# Nanobody designs against an archaeal RNA 2',3'-cyclic phosphodiesterase

Target sequence: MRLFIAVDVPEDICSYLLKIQSGLDPAVKKTGSFHMTLKFLGDAGEQTKDRVTESLEKIKAEQFELELSELGAFPGRDYIRVIWIGTKENPILMKLQKDIENALESFGFKKELDFHPHLTLARVQTKMDFPDIKIENKKFKVDRFILYQSILKPGGPEYIKLKEIRLWPAAHK

Starting nanobody, numbered sequentially like the target: DVQLQASGGGSVQAGGSLRLSCVASQNLDYLLALGWYRQVPGSQRERVALIYEDETDYAGSVEGRFTISRDNAKNSIYLQMNNLKPEDSAVYYCRAQRFREYWGQGTQVTVSS

A model of the two together, with the target as the first chain:
Amino acid sequence: MRLFIAVDVPEDICSYLLKIQSGLDPAVKKTGSFHMTLKFLGDAGEQTKDRVTESLEKIKAEQFELELSELGAFPGRDYIRVIWIGTKENPILMKLQKDIENALESFGFKKELDFHPHLTLARVQTKMDFPDIKIENKKFKVDRFILYQSILKPGGPEYIKLKEIRLWPAAHK
Amino acid sequence: DVQLQASGGGSVQAGGSLRLSCVASQNLDYLLALGWYRQVPGSQRERVALIYEDETDYAGSVEGRFTISRDNAKNSIYLQMNNLKPEDSAVYYCRAQRFREYWGQGTQVTVSS
């Protein structure tokens, strides 16, 4: 089964991202769902999935808030194949991703050596210019991360939540 | 960090061939985009060739003459340059990207008429 770990976005952020997508060149292939991938695991068996789940459940991390930043493109503005929205720097998110890497170190998965938080909006198959769209200051709370299975279907990938790992409420000040 | 070491430059006469190599310190499967850029003094770097997933793209000035490739087992990116012209003279830089860009230090290519 093909596994990855991600953060979902709440409904108000999803509605905003759909609005941004609607302003893109009509030729782009818009994503059908939004998530921020923290780690891709690749193919794994049932025993590996169960052990990964147990390791992830031991992670103790606090809830945090993310803020959307600006549009970006892969591989670059001079050759666009993916349009995405970034988030402003968040040390708690970066630590959570590092804690996930450390918790899974013994499994031999490839490490994310250059983790950069982003939300994919669209894939681009034709030449296009970088869109001139300004992103509003939208914020959302992150209260969990999810172990997903990805299943390839003729109409695109299907995502199955295998486990939700709740983050701890923020400490008192 | 990802480090890139470019090599294989040199001097050739017009019509000749060179093969540039770039060794990455990171497994290429991790990297989303791999490319070669070139720069003449006083100009901006320009994209020469790029691999993204299963796609390749070439600048119009080199299409049909240059071929980008990779060897994941050797963590290496190559640029085969055939039928070289004096206007191909430049410093060639390899580029790799997951989200940050990583650049090699460059290798000089000089093509004499």

All structures and binding outcomes here were predicted, with no experimental measurements behind them.

## Methionine in place of Gln26, glutamine in place of Glu55, leucine in place of Arg95

Predicted affinity fell sharply from the baseline, the starting nanobody. Gln26 had rested on target Leu113, Glu55 in CDR2 had formed a salt bridge with target Arg81, and Arg95 in CDR3 had hydrogen-bonded to the backbone of target Pro75. No reliable pose emerged. Removing two charged contacts may have hurt, but no mutation was isolated.

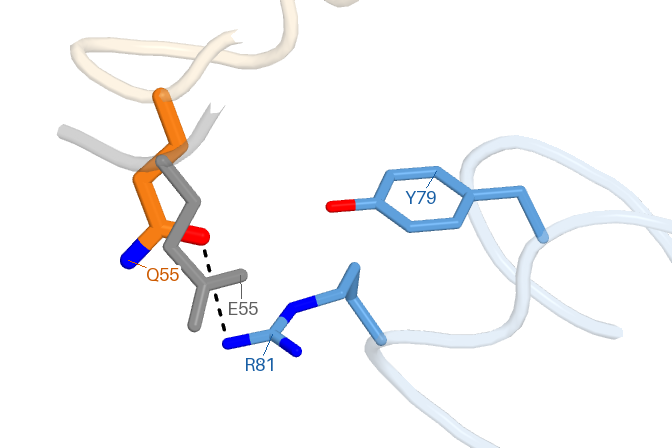
Glutamine in place of Glu55 near target Tyr79 and Arg81, with the old side chain gray, the new one orange and target residues blue. Dashes in these pictures mark polar contacts in a single prediction; the discussion ignores those that don't recur across predictions.

## Lysine in place of Tyr30, isoleucine in place of Leu50, lysine in place of Arg98

This design was a comparable predicted binder, and the baseline stayed. Tyr30 in CDR1 had lain against target Lys111 and Leu113 and hydrogen-bonded to the Asp114 backbone; lysine only grazed Leu113. Ile50 kept leucine's contacts with target Pro75 and Tyr79. Lys98 lay against target Asp114, giving up arginine's salt bridge to Glu112.

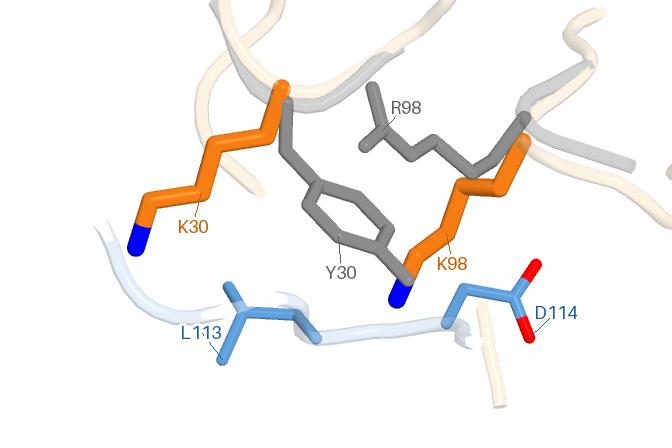
Lysines in place of Tyr30 and Arg98 near target Leu113 and Asp114, with the old binder laid onto the new pose.

## Phenylalanine in place of Tyr30

With this mutation, the binder was expected to grip about as tightly as the baseline, which was retained. The ring contacted target Leu113 and Asp114 without tyrosine's hydrogen bond, suggesting that the bond contributed little.

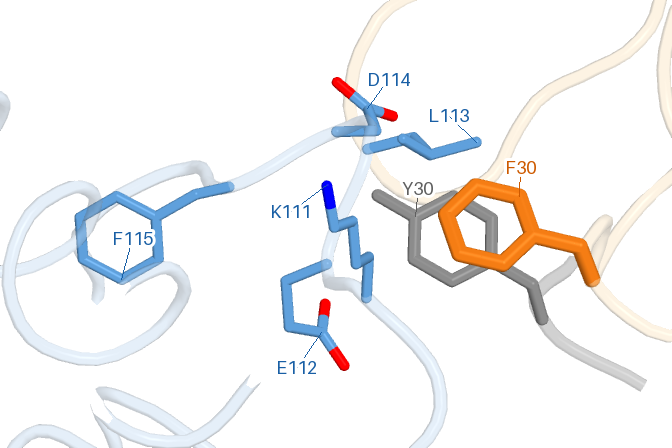
Phenylalanine in place of Tyr30 beside target residues Lys111 to Phe115.

## Glutamate in place of Tyr52, serine in place of Arg98, phenylalanine in place of Tyr102

The computed binding call was a large loss, with no dependable pose. In the baseline, Tyr52 in CDR2 had packed against target Phe74, Pro75 and Arg81, Arg98 had paired with target Glu112, and Tyr102 had hydrogen-bonded to target Asp114. Any of these could have mattered.

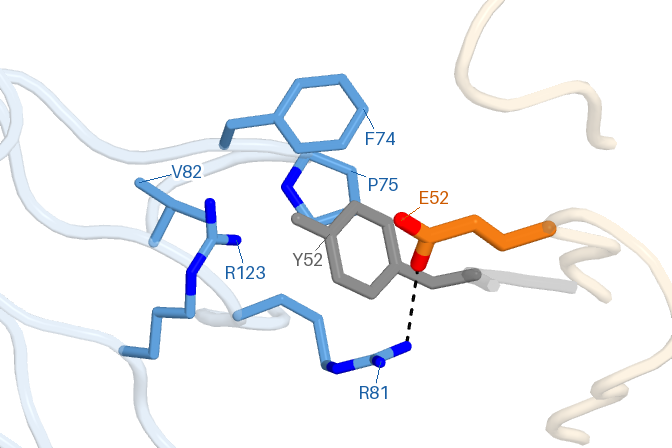
Glutamate in place of Tyr52 near target Phe74, Pro75 and Arg81.

## Glutamine in place of Asp29, aspartate in place of Tyr30, serine in place of Arg98

These mutations left predicted binding as it was and were not adopted. Gln29 lost aspartate's salt bridge to target Lys110, and Asp30 only brushed the target. Ser98 exchanged the salt bridge with target Glu112 for a hydrogen bond to Asp114. Neither bridge appeared essential here.

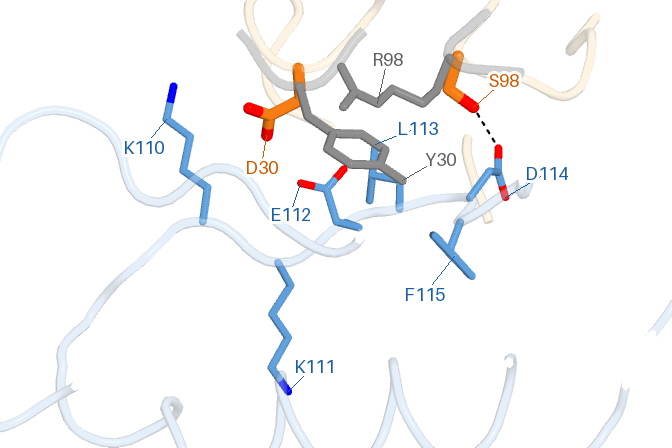
Aspartate in place of Tyr30 and serine in place of Arg98 beside target residues Lys110 to Phe115.

## Lysine in place of Asp29, tyrosine in place of Leu32, serine in place of Asp57

Modelled affinity decreased from the baseline, and the pose was uncertain. Lys29 put a positive charge where aspartate had paired with target Lys110, possibly causing repulsion. However, Leu32 had touched target Phe74 and Asp57 target Tyr79, so the cause remained open.

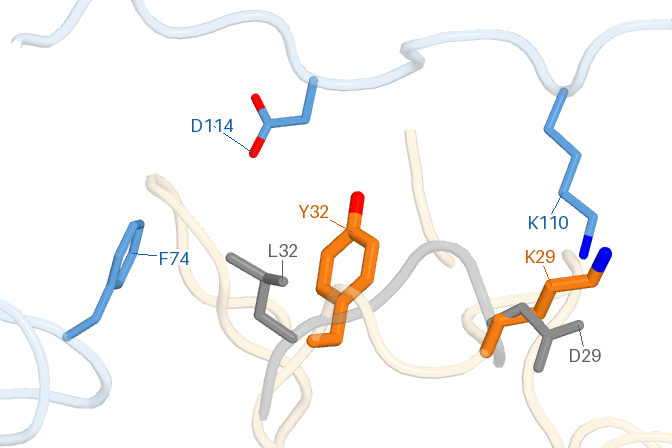
Lysine in place of Asp29 and tyrosine in place of Leu32, laid onto the earlier pose near target Phe74, Lys110 and Asp114.

## Glutamate in place of Tyr52

This design was a far weaker predicted binder than the baseline and had no trustworthy pose. Glutamate could in principle pair with target Arg81, but probably could not replace the ring's broad contact with Phe74 and Pro75. This mutation could alone account for the earlier loss involving it.

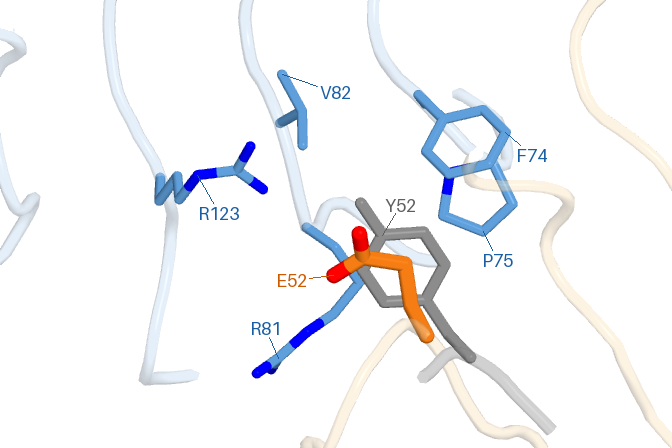
Glutamate in place of Tyr52 beside target Phe74, Pro75, Arg81, Val82 and Arg123.

## Arginine in place of Tyr52, tyrosine in place of Asp57, histidine in place of Tyr102

The binder was expected to grip far more loosely than the baseline, and its placement was unresolved. Losing the Tyr52 ring was again a plausible cause, although the residues contacting target Tyr79 and Asp114 had also changed.

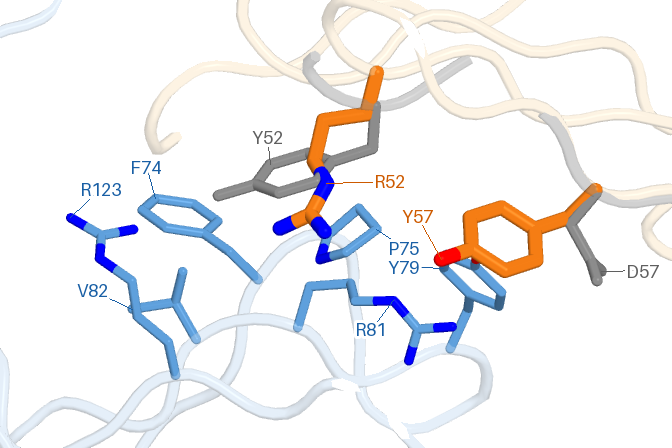
Arginine in place of Tyr52 and tyrosine in place of Asp57, laid onto the earlier pose near target Phe74, Pro75, Tyr79 and Arg81.

## Proline in place of Phe99

The predicted call was a gain, and this design became the baseline. Phe99 in CDR3 had contacted target Phe74, His116 and His118, with a backbone hydrogen bond to Asp114. Proline packed against Phe74, Asp114 and His116, and neighboring Arg98 switched its salt bridge from target Glu112 to Asp114. Proline restricts the backbone and may have held the loop in a suitable shape.

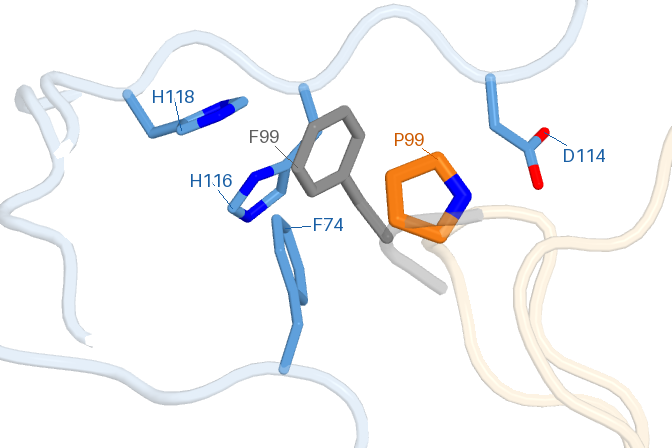
Proline in place of Phe99 near target Phe74, Asp114, His116 and His118.

## Phenylalanine in place of Leu28, phenylalanine in place of Leu32, lysine in place of Glu53

These mutations strengthened predicted binding and were carried forward. Leu28 had lacked a steady contact and Leu32 had touched target Phe74; in a shifted pose, both new CDR1 rings met target Leu113, a suitably hydrophobic partner. Position 53 stayed off the target. Binder Tyr52 also reached target Tyr79, and Arg95 paired with target Asp78, so the rings could not take sole credit.

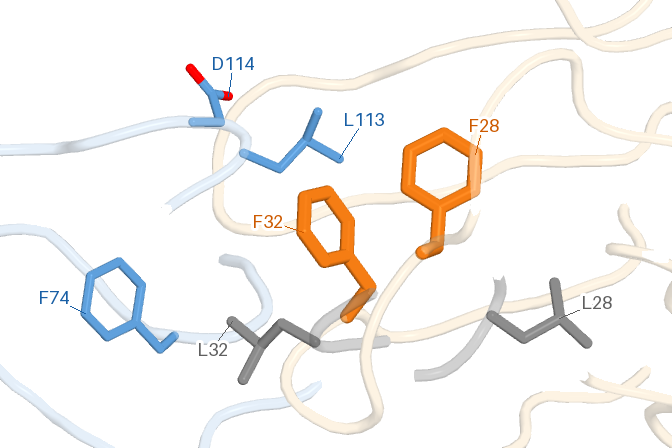
Phenylalanines in place of Leu28 and Leu32 near target Phe74, Leu113 and Asp114.

## Tyrosine in place of Arg98, valine in place of Pro99, glycine in place of Tyr102

Computed affinity dropped far below the baseline. Tyr98 kept arginine's contact with target Phe74 but not its salt bridge, which had returned to Glu112. Proline had nestled against target Phe74, Trp84 and His116; valine reached only His116. Gly102 lost the hydrogen bond to target Asp114. Both CDR1 phenylalanines also left target Leu113, suggesting wider disruption.

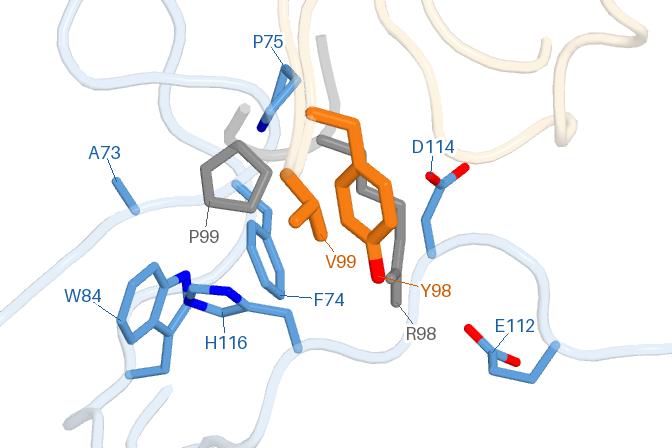
Tyrosine in place of Arg98 and valine in place of Pro99 near target Phe74, Trp84, Glu112 and His116.

## Arginine in place of Tyr30, asparagine in place of Leu31, isoleucine in place of Leu34

This design was a stronger predicted binder and became the baseline. Positions 30 and 34 had no steady target contact before or after, and position 31 still only skimmed target Pro75. The contacts did not explain the gain.

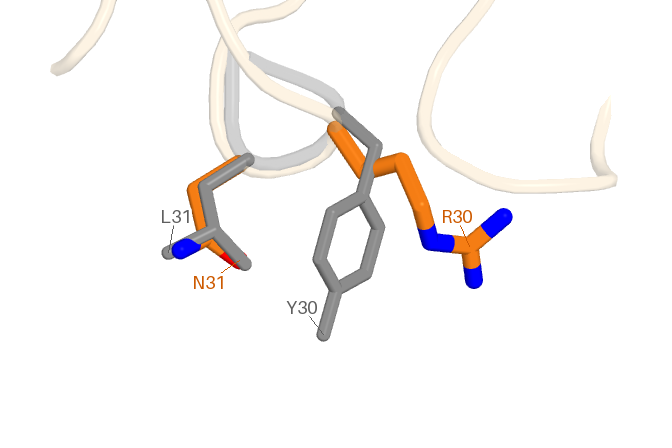
Arginine in place of Tyr30 and asparagine in place of Leu31, with no target residue close enough to draw.

## Histidine in place of Glu55

The modelled grip was looser than the baseline's. Histidine kept glutamate's hydrogen bond to target Tyr79 and packed against that ring, but lost the salt bridge to Arg81. The negative charge was probably what mattered.

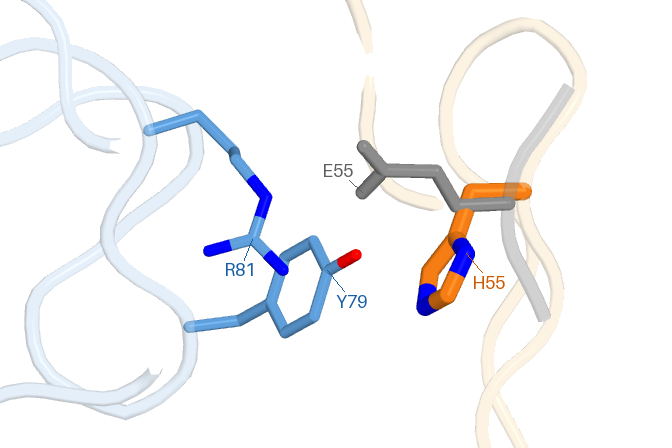
Histidine in place of Glu55 near target Tyr79 and Arg81.

## Glutamine in place of Asp29, leucine in place of Gln97, histidine in place of Tyr102

The computed call was a loss against the baseline. Gln29 traded the salt bridge with target Lys110 for a hydrogen bond to the Lys111 backbone. Leu97 still touched target Pro75 and added Gly76, while His102 kept the bond to target Asp114. Framework Arg47 lost its salt bridge to target Asp78, so reduced charge pairing may have contributed.

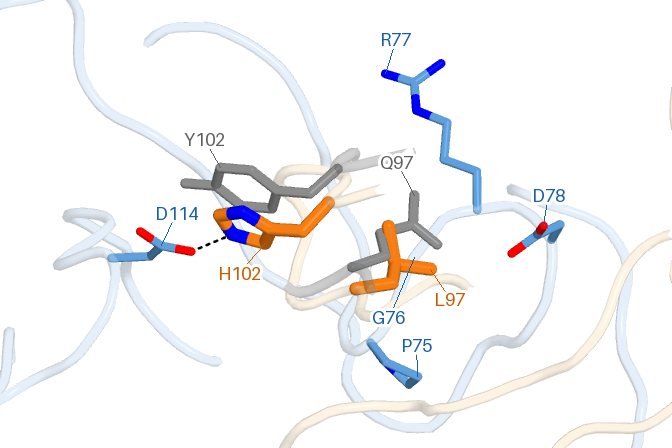
Leucine in place of Gln97 and histidine in place of Tyr102 near target Pro75, Gly76 and Asp114.

## Serine in place of Asn27, tyrosine in place of Phe28, arginine in place of Pro99

These mutations greatly weakened predicted binding relative to the baseline. Ser27 and Tyr28 made no steady contact, and binder Phe32 also left target Leu113. Arg99 lay against target Asp114 and His116, missing Phe74 and Trp84. Losses at both hydrophobic patches probably contributed.

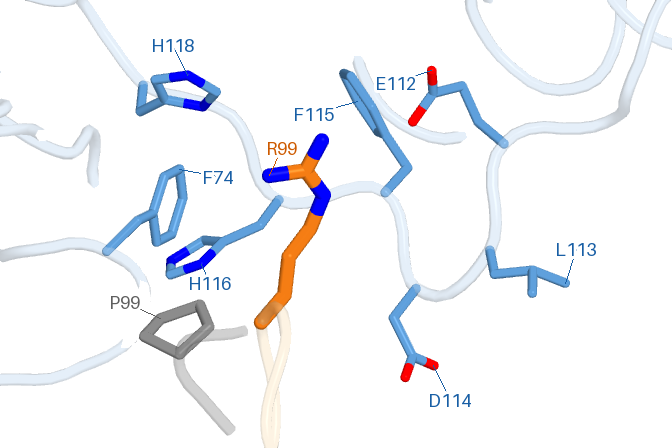
Arginine in place of Pro99 near target Phe74, Asp114 and His116.

## Serine in place of Asp29, methionine in place of Asn31, phenylalanine in place of Pro99

Predicted affinity decreased from the baseline. Ser29 lost target Lys110, and Met31 only grazed target Leu113. Phe99 regained target His118 but lacked proline's contact with Trp84. The pose shifted, separating binder Phe32, Tyr52 and Arg95 from target Leu113, Tyr79 and Asp78, respectively. The result fitted a preference for proline without isolating it.

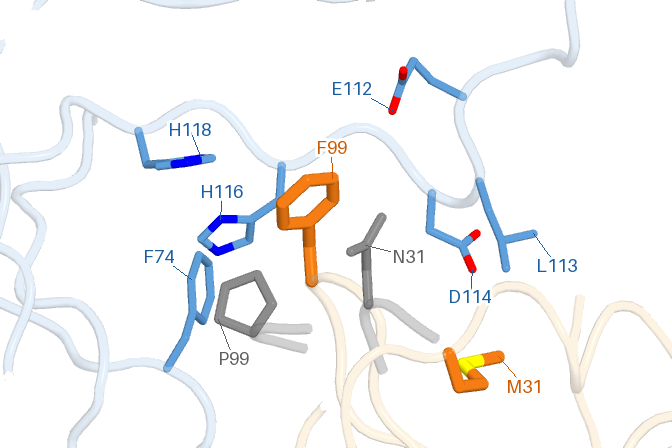
Phenylalanine in place of Pro99 and methionine in place of Asn31 near target Phe74, Leu113, His116 and His118, with the old binder laid onto the new pose.

## Lysine in place of Glu55

This design was a weaker predicted binder than the baseline. Lysine scarcely reached target Tyr79 and could not pair with the like-charged Arg81. Binder Arg47 also lost its salt bridge to target Asp78. As with histidine, removing the acid appeared costly.

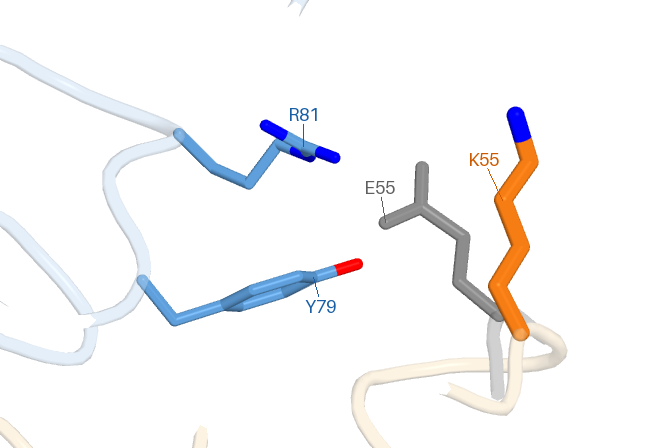
Lysine in place of Glu55 near target Tyr79 and Arg81.

## The resulting nanobody and the target's preferences

The best design carried Phe28, Arg30, Asn31, Phe32, Ile34, Lys53 and Pro99. It was predicted to bind far better than the start, with a confidently modelled interface.

Final sequence: DVQLQASGGGSVQAGGSLRLSCVASQNFDRNFAIGWYRQVPGSQRERVALIYKDETDYAGSVEGRFTISRDNAKNSIYLQMNNLKPEDSAVYYCRAQRPREYWGQGTQVTVSS

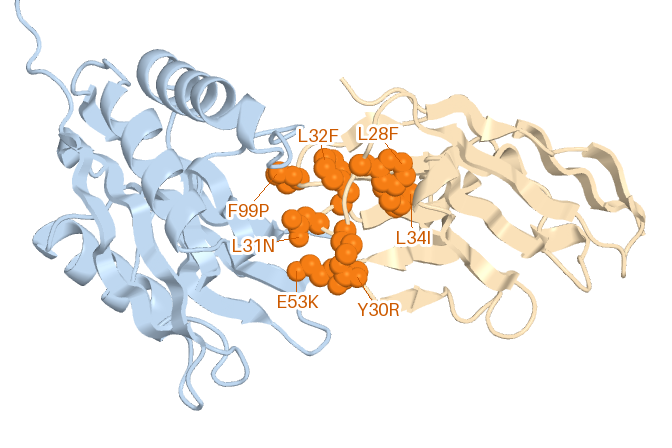
The final complex, with the target pale blue, the binder pale orange and side chains differing from the start as orange spheres.

Single mutations gave the clearest evidence. The predictions favored tyrosine at binder position 52 against target Pro75, Tyr79 and Arg81, an acid at 55 to pair with target Arg81, and compact proline at 99 against target Phe74, Trp84 and His116.

Less directly, they favored phenylalanines at 28 and 32 on target Leu113. The best design also paired Asp29 with target Lys110, Arg47 and Arg95 with target Asp78, and Arg98 with target Glu112, while Tyr102 hydrogen-bonded to target Asp114. Position 30 tolerated varied side chains.

The predictions argued against a charged residue at 52, removing the acid at 55, and combinations that replaced Pro99 or pulled CDR1 away from target Leu113.